# Tuning a minibinder against a nematode RING-type protein

The starting design was a helical minibinder of 69 residues, set against a mostly helical surface of a RING-type domain-containing protein from Caenorhabditis brenneri.

Target sequence, possibly one domain of the protein: MSTTQREDRLRNLQLARIKSETEEIKKKSADADAEIEALEQEIKRLDEGIKNVESTSWQSRFKNNRRLNCRNCGLKCNTTSKKPVALKCRHTICLPCFWQNYVASRDTHLRLNPRPIRVPVIFPCCQQHTNMPYDLIQQNVPKSHTTLQILEICEAE

Starting design: MTAREIITLIRAFRAETDAERAMDLAYRILDLADNNPGPLVERLRNSPTVRAIRFRLLELFDEAEEAAQ

Predicted starting complex, target first:
Amino acid sequence: MSTTQREDRLRNLQLARIKSETEEIKKKSADADAEIEALEQEIKRLDEGIKNVESTSWQSRFKNNRRLNCRNCGLKCNTTSKKPVALKCRHTICLPCFWQNYVASRDTHLRLNPRPIRVPVIFPCCQQHTNMPYDLIQQNVPKSHTTLQILEICEAE
Amino acid sequence: MTAREIITLIRAFRAETDAERAMDLAYRILDLADNNPGPLVERLRNSPTVRAIRFRLLELFDEAEEAAQ
């Protein structure tokens, strides 16, 4: 076998390998596209099951629902000045009420114990205290995304 | 992949009859939809289906409290 024949054979083997790898990549891409299409159709089916029964009725009923009111001050939460806070007890507390109690607890704790510890935030509606870091800033208080999304929908009407 | 998990949980949520279990499923659905990237996840996040689950969750919270009393 000549050097040229050996070089041609090796080149052809490399070309065959590249072709096989290309076909595998094309198949994987087609499979991924088909899965995306199937998921899109399933989302469409799920949405069609809603349109005539649930979504418009829910918006109407929940606009004035008491669960959108802060359990501490009684005022309705909103997406701007009274954002709902995420609590483990799942009660609705607005950010101003949560922050007021956090600051009061932190200031009391500072007077009594200067060493770093966690700050309990207490509300009568919650059996379990929410403990927050000593250096919490108001912007970082966790918000209830679920309640915020409901409020956004209701406020857009 | 995340979108498939969300859809699977939505089907389980729709089949669930116990208020506490349904509420847990709803929270898992909403956590995945709200906290994950991707065009299918974003479509689900903004879909009528997920919107209905947000409103249903408020109802389920009341039902679960009543059952516990």

The binder's first and third helices lay along a target helix bearing Leu39, Ile43 and Leu46, while its second reached target Arg90, His145 and Thr146. Its fourth helix ran from target Asp47, across a hydrophobic patch of Trp58, Phe62, Ile150 and Ile153, to Arg61 and Arg67.

All structures and binding outcomes here were computed from modeled complexes, not measured. Each step tested a substitution on the baseline, meaning the best design up to that point.

## Step 1: R56Y

Arg56, on the binder's fourth helix, had no lasting contact with the target. From what the model said, R56Y likely diminished binding greatly. The variant could not be placed reliably on the target, so there were no contacts to explain the loss. The starting design remained the baseline.

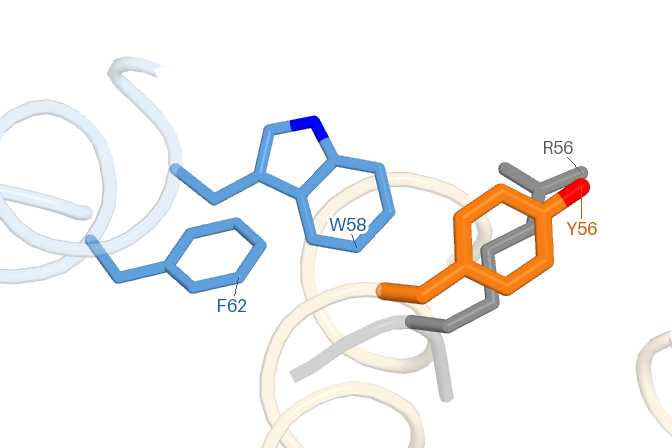
R56Y near target Trp58 and Phe62, with the old side chain in gray, the new one in orange and target residues in blue. Here and below, any dashes link polar atoms that lie close in one sampled model; a bond that most other predictions lack is treated as absent in the text.

## Step 2: R4Q

Arg4, on the binder's first helix, formed a salt bridge with target Glu35 and rested against Leu39. R4Q kept predicted affinity at about the baseline level. Glutamine still touched Leu39 but gave up the bridge, suggesting that this charge pair mattered little or was offset by new contacts elsewhere. Arg4 stayed.

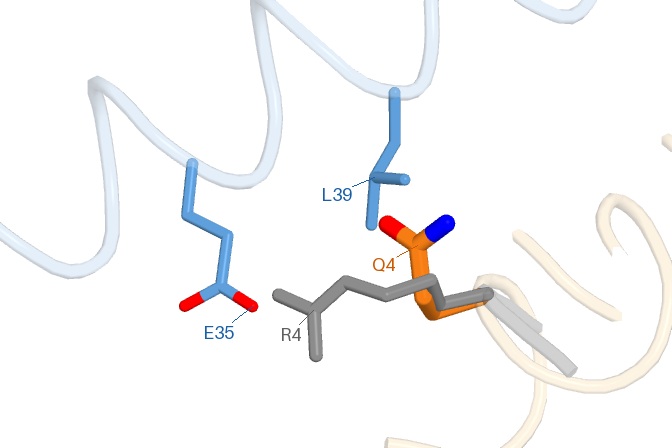
R4Q beside target Glu35 and Leu39.

## Step 3: F55Y

Phe55, midway along the binder's fourth helix, nestled among target Trp58, Phe62, Ile150 and Ile153. The binder with F55Y was a weaker predicted hit than the baseline. Tyrosine reached target Val53 but lost Ile153, and its hydroxyl may have been a poor match for such oily surroundings. Phenylalanine was retained.

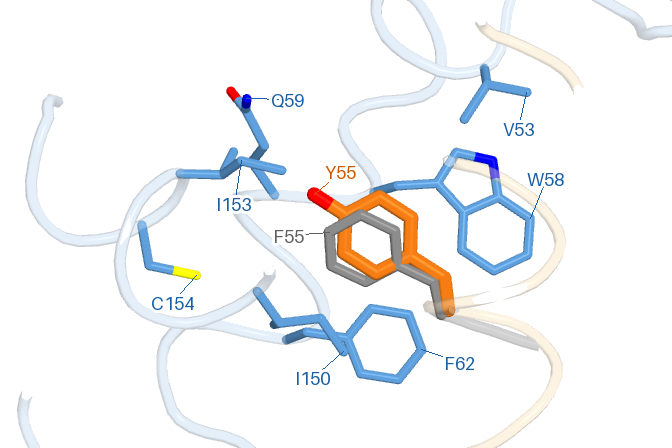
F55Y among target Val53, Trp58, Phe62, Ile150 and Ile153.

## Step 4: L44Y

Leu44, on the binder's third helix, leaned on target Ile43. With L44Y, the modeled association was disfavored relative to the baseline. Tyrosine found no new partner beyond Ile43, while binder Ile7 lost target Leu46 and binder Leu40 lost target Ile36. The bulkier ring perhaps nudged its neighbors off the target helix, and it was dropped.

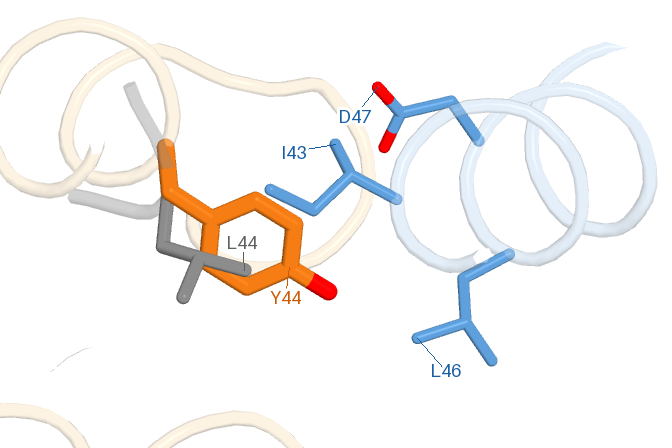
L44Y with target Ile43, Leu46 and Asp47.

## Step 5: L58F

Leu58, on the binder's fourth helix, touched target Phe62, Arg67 and Ile150. When L58F was evaluated, the result was a tighter predicted binder than the baseline. Phenylalanine kept those partners and added target Leu68, probably filling space that leucine had left open at the edge of the hydrophobic patch. L58F was carried forward.

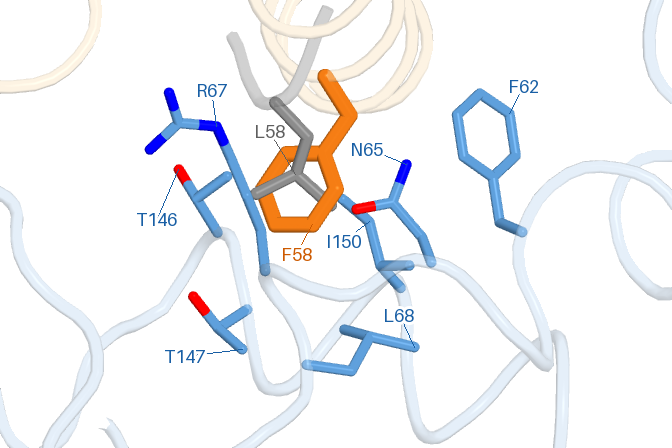
L58F among target Phe62, Arg67, Leu68 and Ile150.

## Step 6: D34N

Asp34, on the binder's second helix, sat against target His145. According to the model, D34N likely diminished binding. Asparagine traded that contact for a hydrogen bond to target Gln149, and binder Arg54 lost its hydrogen bond to target Thr146. Since the two side chains are similar in size, the negative charge may have helped organize this polar cluster. Asp34 stayed.

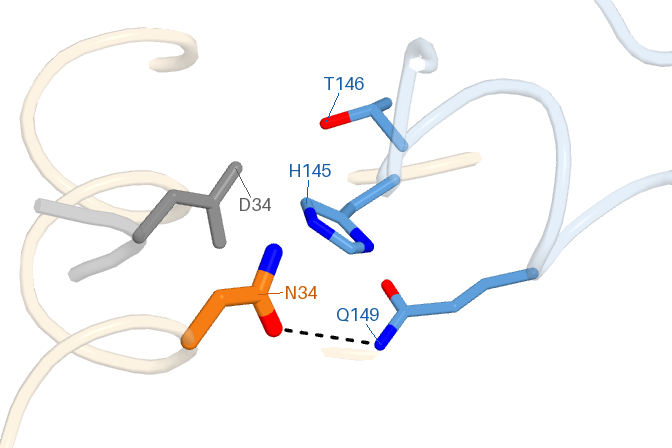
D34N near target His145, Thr146 and Gln149.

## Step 7: R11A

Arg11, on the binder's first helix, made a salt bridge with target Glu42. Compared with the baseline, R11A raised predicted affinity. Alanine had no persistent target contact, but binder Ile7 now settled against Glu42, and binder Phe58 reached target Thr146.

A salt bridge has to pay for shedding water and immobilizing long side chains, and this one may not have covered the cost. In the starting design, Arg11 had also been close to the like-charged target Arg45. R11A joined L58F in the baseline.

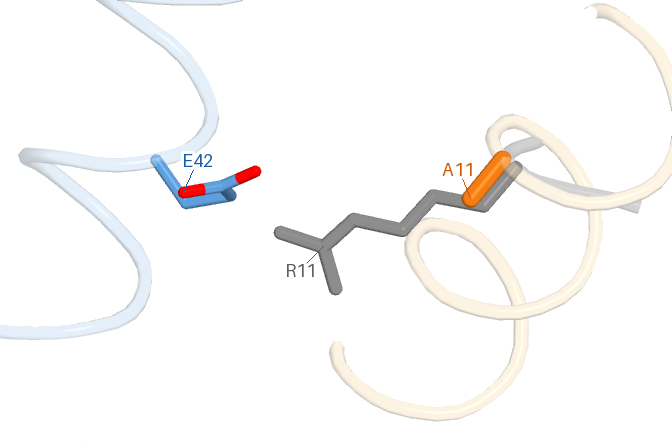
R11A opposite target Glu42.

## Step 8: T49S

Thr49, near the start of the binder's fourth helix, hydrogen-bonded to target Asp47 and the backbone of Leu46, and also pressed against that leucine. The binder with T49S came out as a weaker predicted hit. Serine preserved the hydrogen bonds but lost the packing, which suggests that threonine's methyl group was useful here. Thr49 was kept.

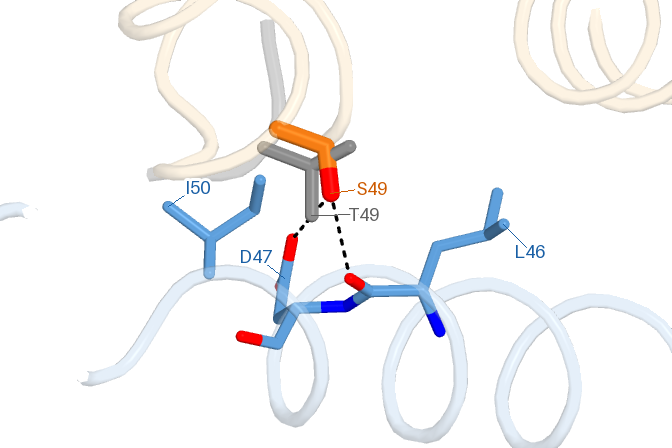
T49S with target Leu46, Asp47 and Ile50.

## Step 9: F61L

Phe61, farther along the binder's fourth helix, lay against target Arg67. For the binder carrying F61L, the computed association was favored over the baseline. Leucine kept the contact, its backbone gained a hydrogen bond to Arg67, and binder Asp62 formed a salt bridge with the same arginine. The smaller side chain plausibly let Arg67 approach these polar partners. F61L entered the baseline alongside R11A+L58F.

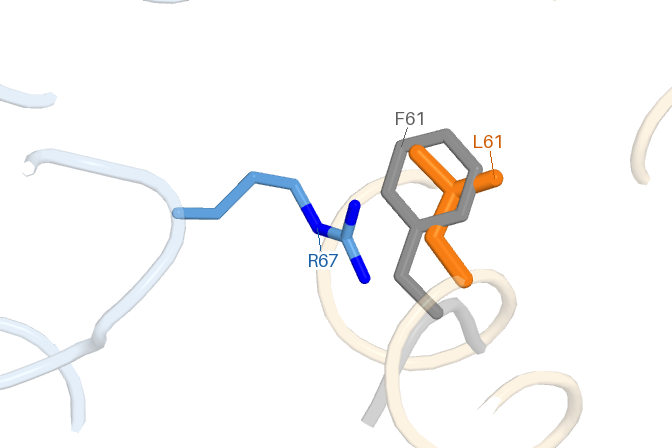
F61L beside target Arg67.

## Step 10: E59K

Glu59, on the binder's fourth helix, formed a salt bridge with target Arg61 and touched Phe62. Evaluating E59K gave a much looser predicted binder than the baseline. Lysine lost both interactions and put a positive charge near Arg61. The missing attraction was a likely cause, possibly compounded by repulsion, and the substitution was discarded.

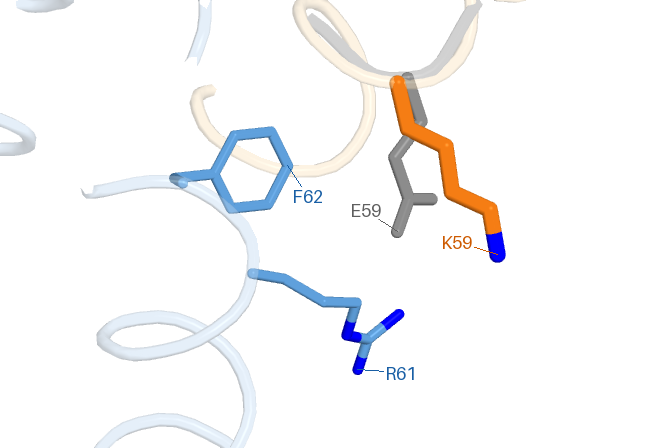
E59K near target Arg61 and Phe62.

## Step 11: E59Q

The same binder glutamate, partner to target Arg61 and Phe62, was next exchanged for its neutral amide. The model indicated that E59Q likely diminished binding sharply. Glutamine kept the Phe62 contact and brought no repulsion, but it could not form the salt bridge. Together with E59K, this pointed to the negative charge itself as the important feature. Glu59 remained.

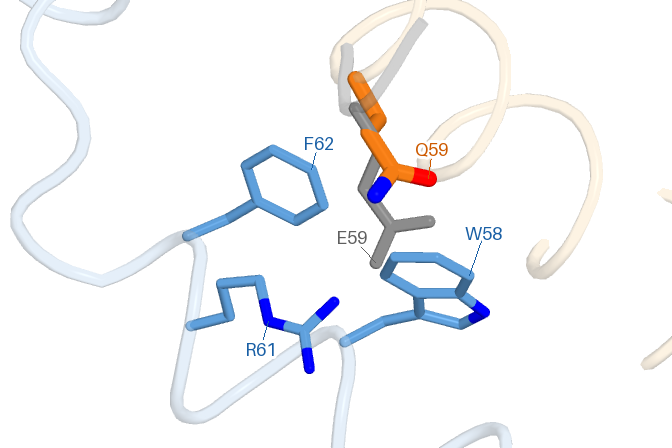
E59Q with target Trp58, Arg61 and Phe62.

## Step 12: L30Q

Leu30, on the binder's second helix, only grazed target Thr146. Relative to the baseline, L30Q lowered predicted affinity. Glutamine gained a hydrogen bond to Thr146, but binder Asp31 lost its salt bridge to target Arg90, and binder Arg45 let go of target His145 and Gln149. The new contacts apparently did not make up for that rearrangement, so Leu30 stayed.

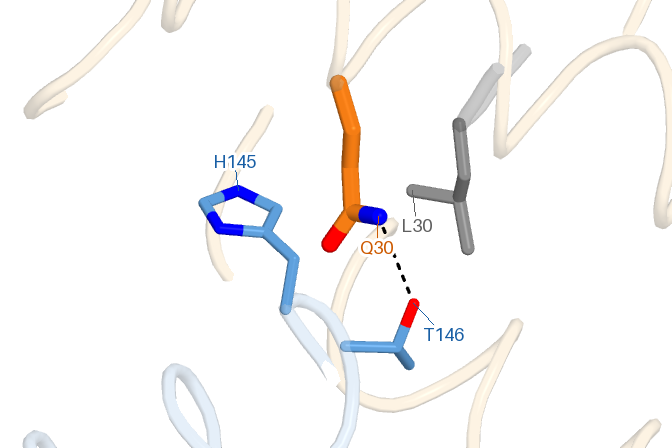
L30Q beside target His145 and Thr146.

## Step 13: F55I

Binder Phe55 still sat among target Trp58, Phe62, Ile150 and Ile153. With F55I, the binder was a far weaker predicted hit than the baseline. Isoleucine held on to Trp58 and Ile150 but no longer reached Phe62 or Ile153. Hydrophobicity alone seemed insufficient: taken with F55Y, the result suggested a preference for a broad ring without a polar tip. Phe55 was kept.

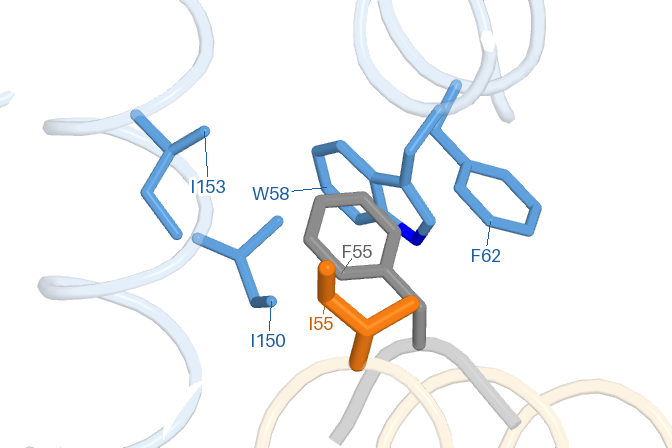
F55I among target Trp58, Phe62, Ile150 and Ile153.

## Step 14: R51Y

Arg51, on the binder's fourth helix, rested on target Ile153. The modeled association of the R51Y binder was strongly disfavored relative to the baseline. Tyrosine kept Ile153 and added target Trp58 and Gln149, so its own contacts did not explain the drop. The ring may have shifted the binder, as links to target Arg90, His145 and Gln149 were lost elsewhere. Arg51 stayed.

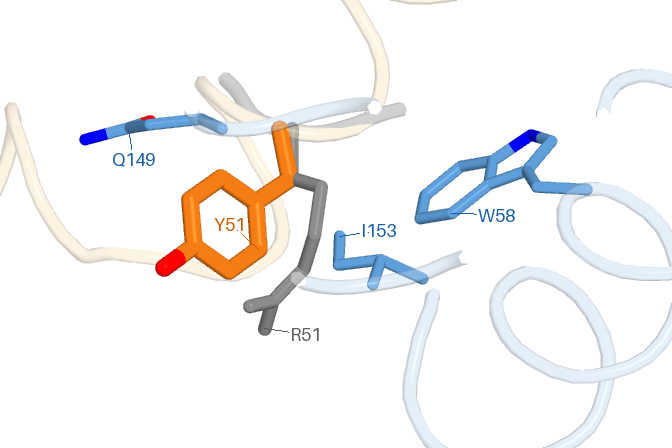
R51Y with target Trp58, Gln149 and Ile153.

## Step 15: Y27Q

Tyr27, on the binder's second helix, lay against target Arg90. Y27Q produced a binder predicted to be much looser than the baseline. Glutamine only brushed Arg90, and binder Asp31 lost its salt bridge to that residue. Aromatic rings pair well with arginine's flat, charged end, so tyrosine may have held Arg90 in position. It was retained.

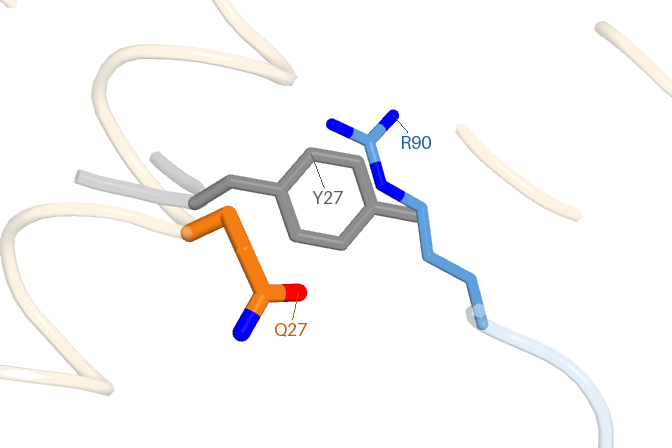
Y27Q beside target Arg90.

## Step 16: L40G

Leu40, on the binder's third helix, touched target Ile36, Leu39 and Glu40. Going by the model, L40G likely had little or no effect on binding. Glycine lost those contacts and only skimmed target Ile43, while binder Ala3 picked up target Leu39. Either the leucine contributed little or small adjustments compensated for it. The baseline was unchanged.

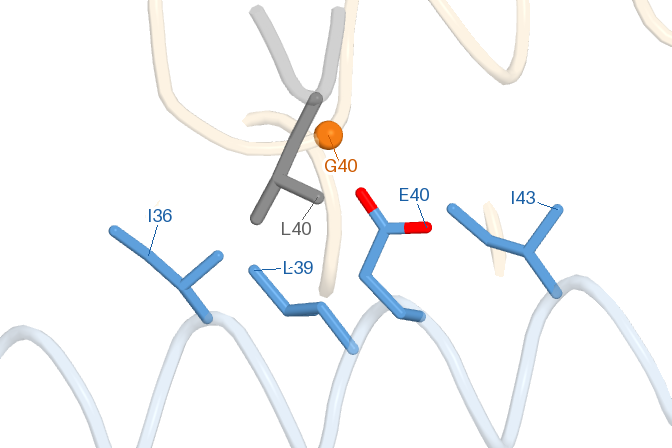
L40G near target Ile36, Leu39, Glu40 and Ile43.

## The final design: R11A+L58F+F61L

The best design overall carried R11A+L58F+F61L. It was predicted to bind far better than the starting design, and its interface was modeled with confidence.

Final sequence: MTAREIITLIAAFRAETDAERAMDLAYRILDLADNNPGPLVERLRNSPTVRAIRFRLFELLDEAEEAAQ

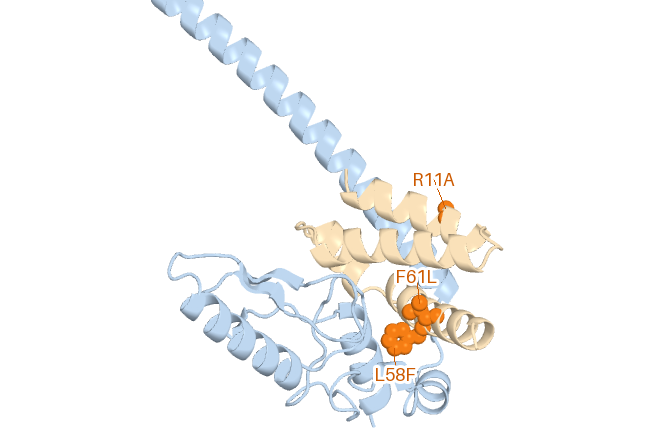
The whole final complex, with the target in pale blue, the binder in pale orange and the side chains of R11A+L58F+F61L as orange spheres.

## What this target wants from a binder

The predictions favored an interface centered on the binder's fourth helix. Phenylalanines at 55 and 58 covered the hydrophobic patch around target Phe62 and Ile150, and a negative charge at 59 paired with target Arg61. Threonine at 49 supplied both hydrogen bonds and packing, while leucine at 61 appeared to leave room for polar contacts with target Arg67. On the binder's second helix, the preferences were an aromatic ring at 27 against target Arg90, leucine at 30 and aspartate at 34.

Some positions facing the target helix from Glu35 to Glu42 asked for less. Binder position 4 tolerated glutamine, 40 tolerated glycine, and 11 fared better as alanine than as a salt-bridging arginine.

The predictions argued against tyrosine at binder positions 44, 51, 55 and 56, against removing the rings at 27 and 55, and against neutralizing or reversing the charge at 59. They also cautioned against judging a substitution by its own contacts, since a new hydrogen bond or a wider footprint sometimes came with losses elsewhere.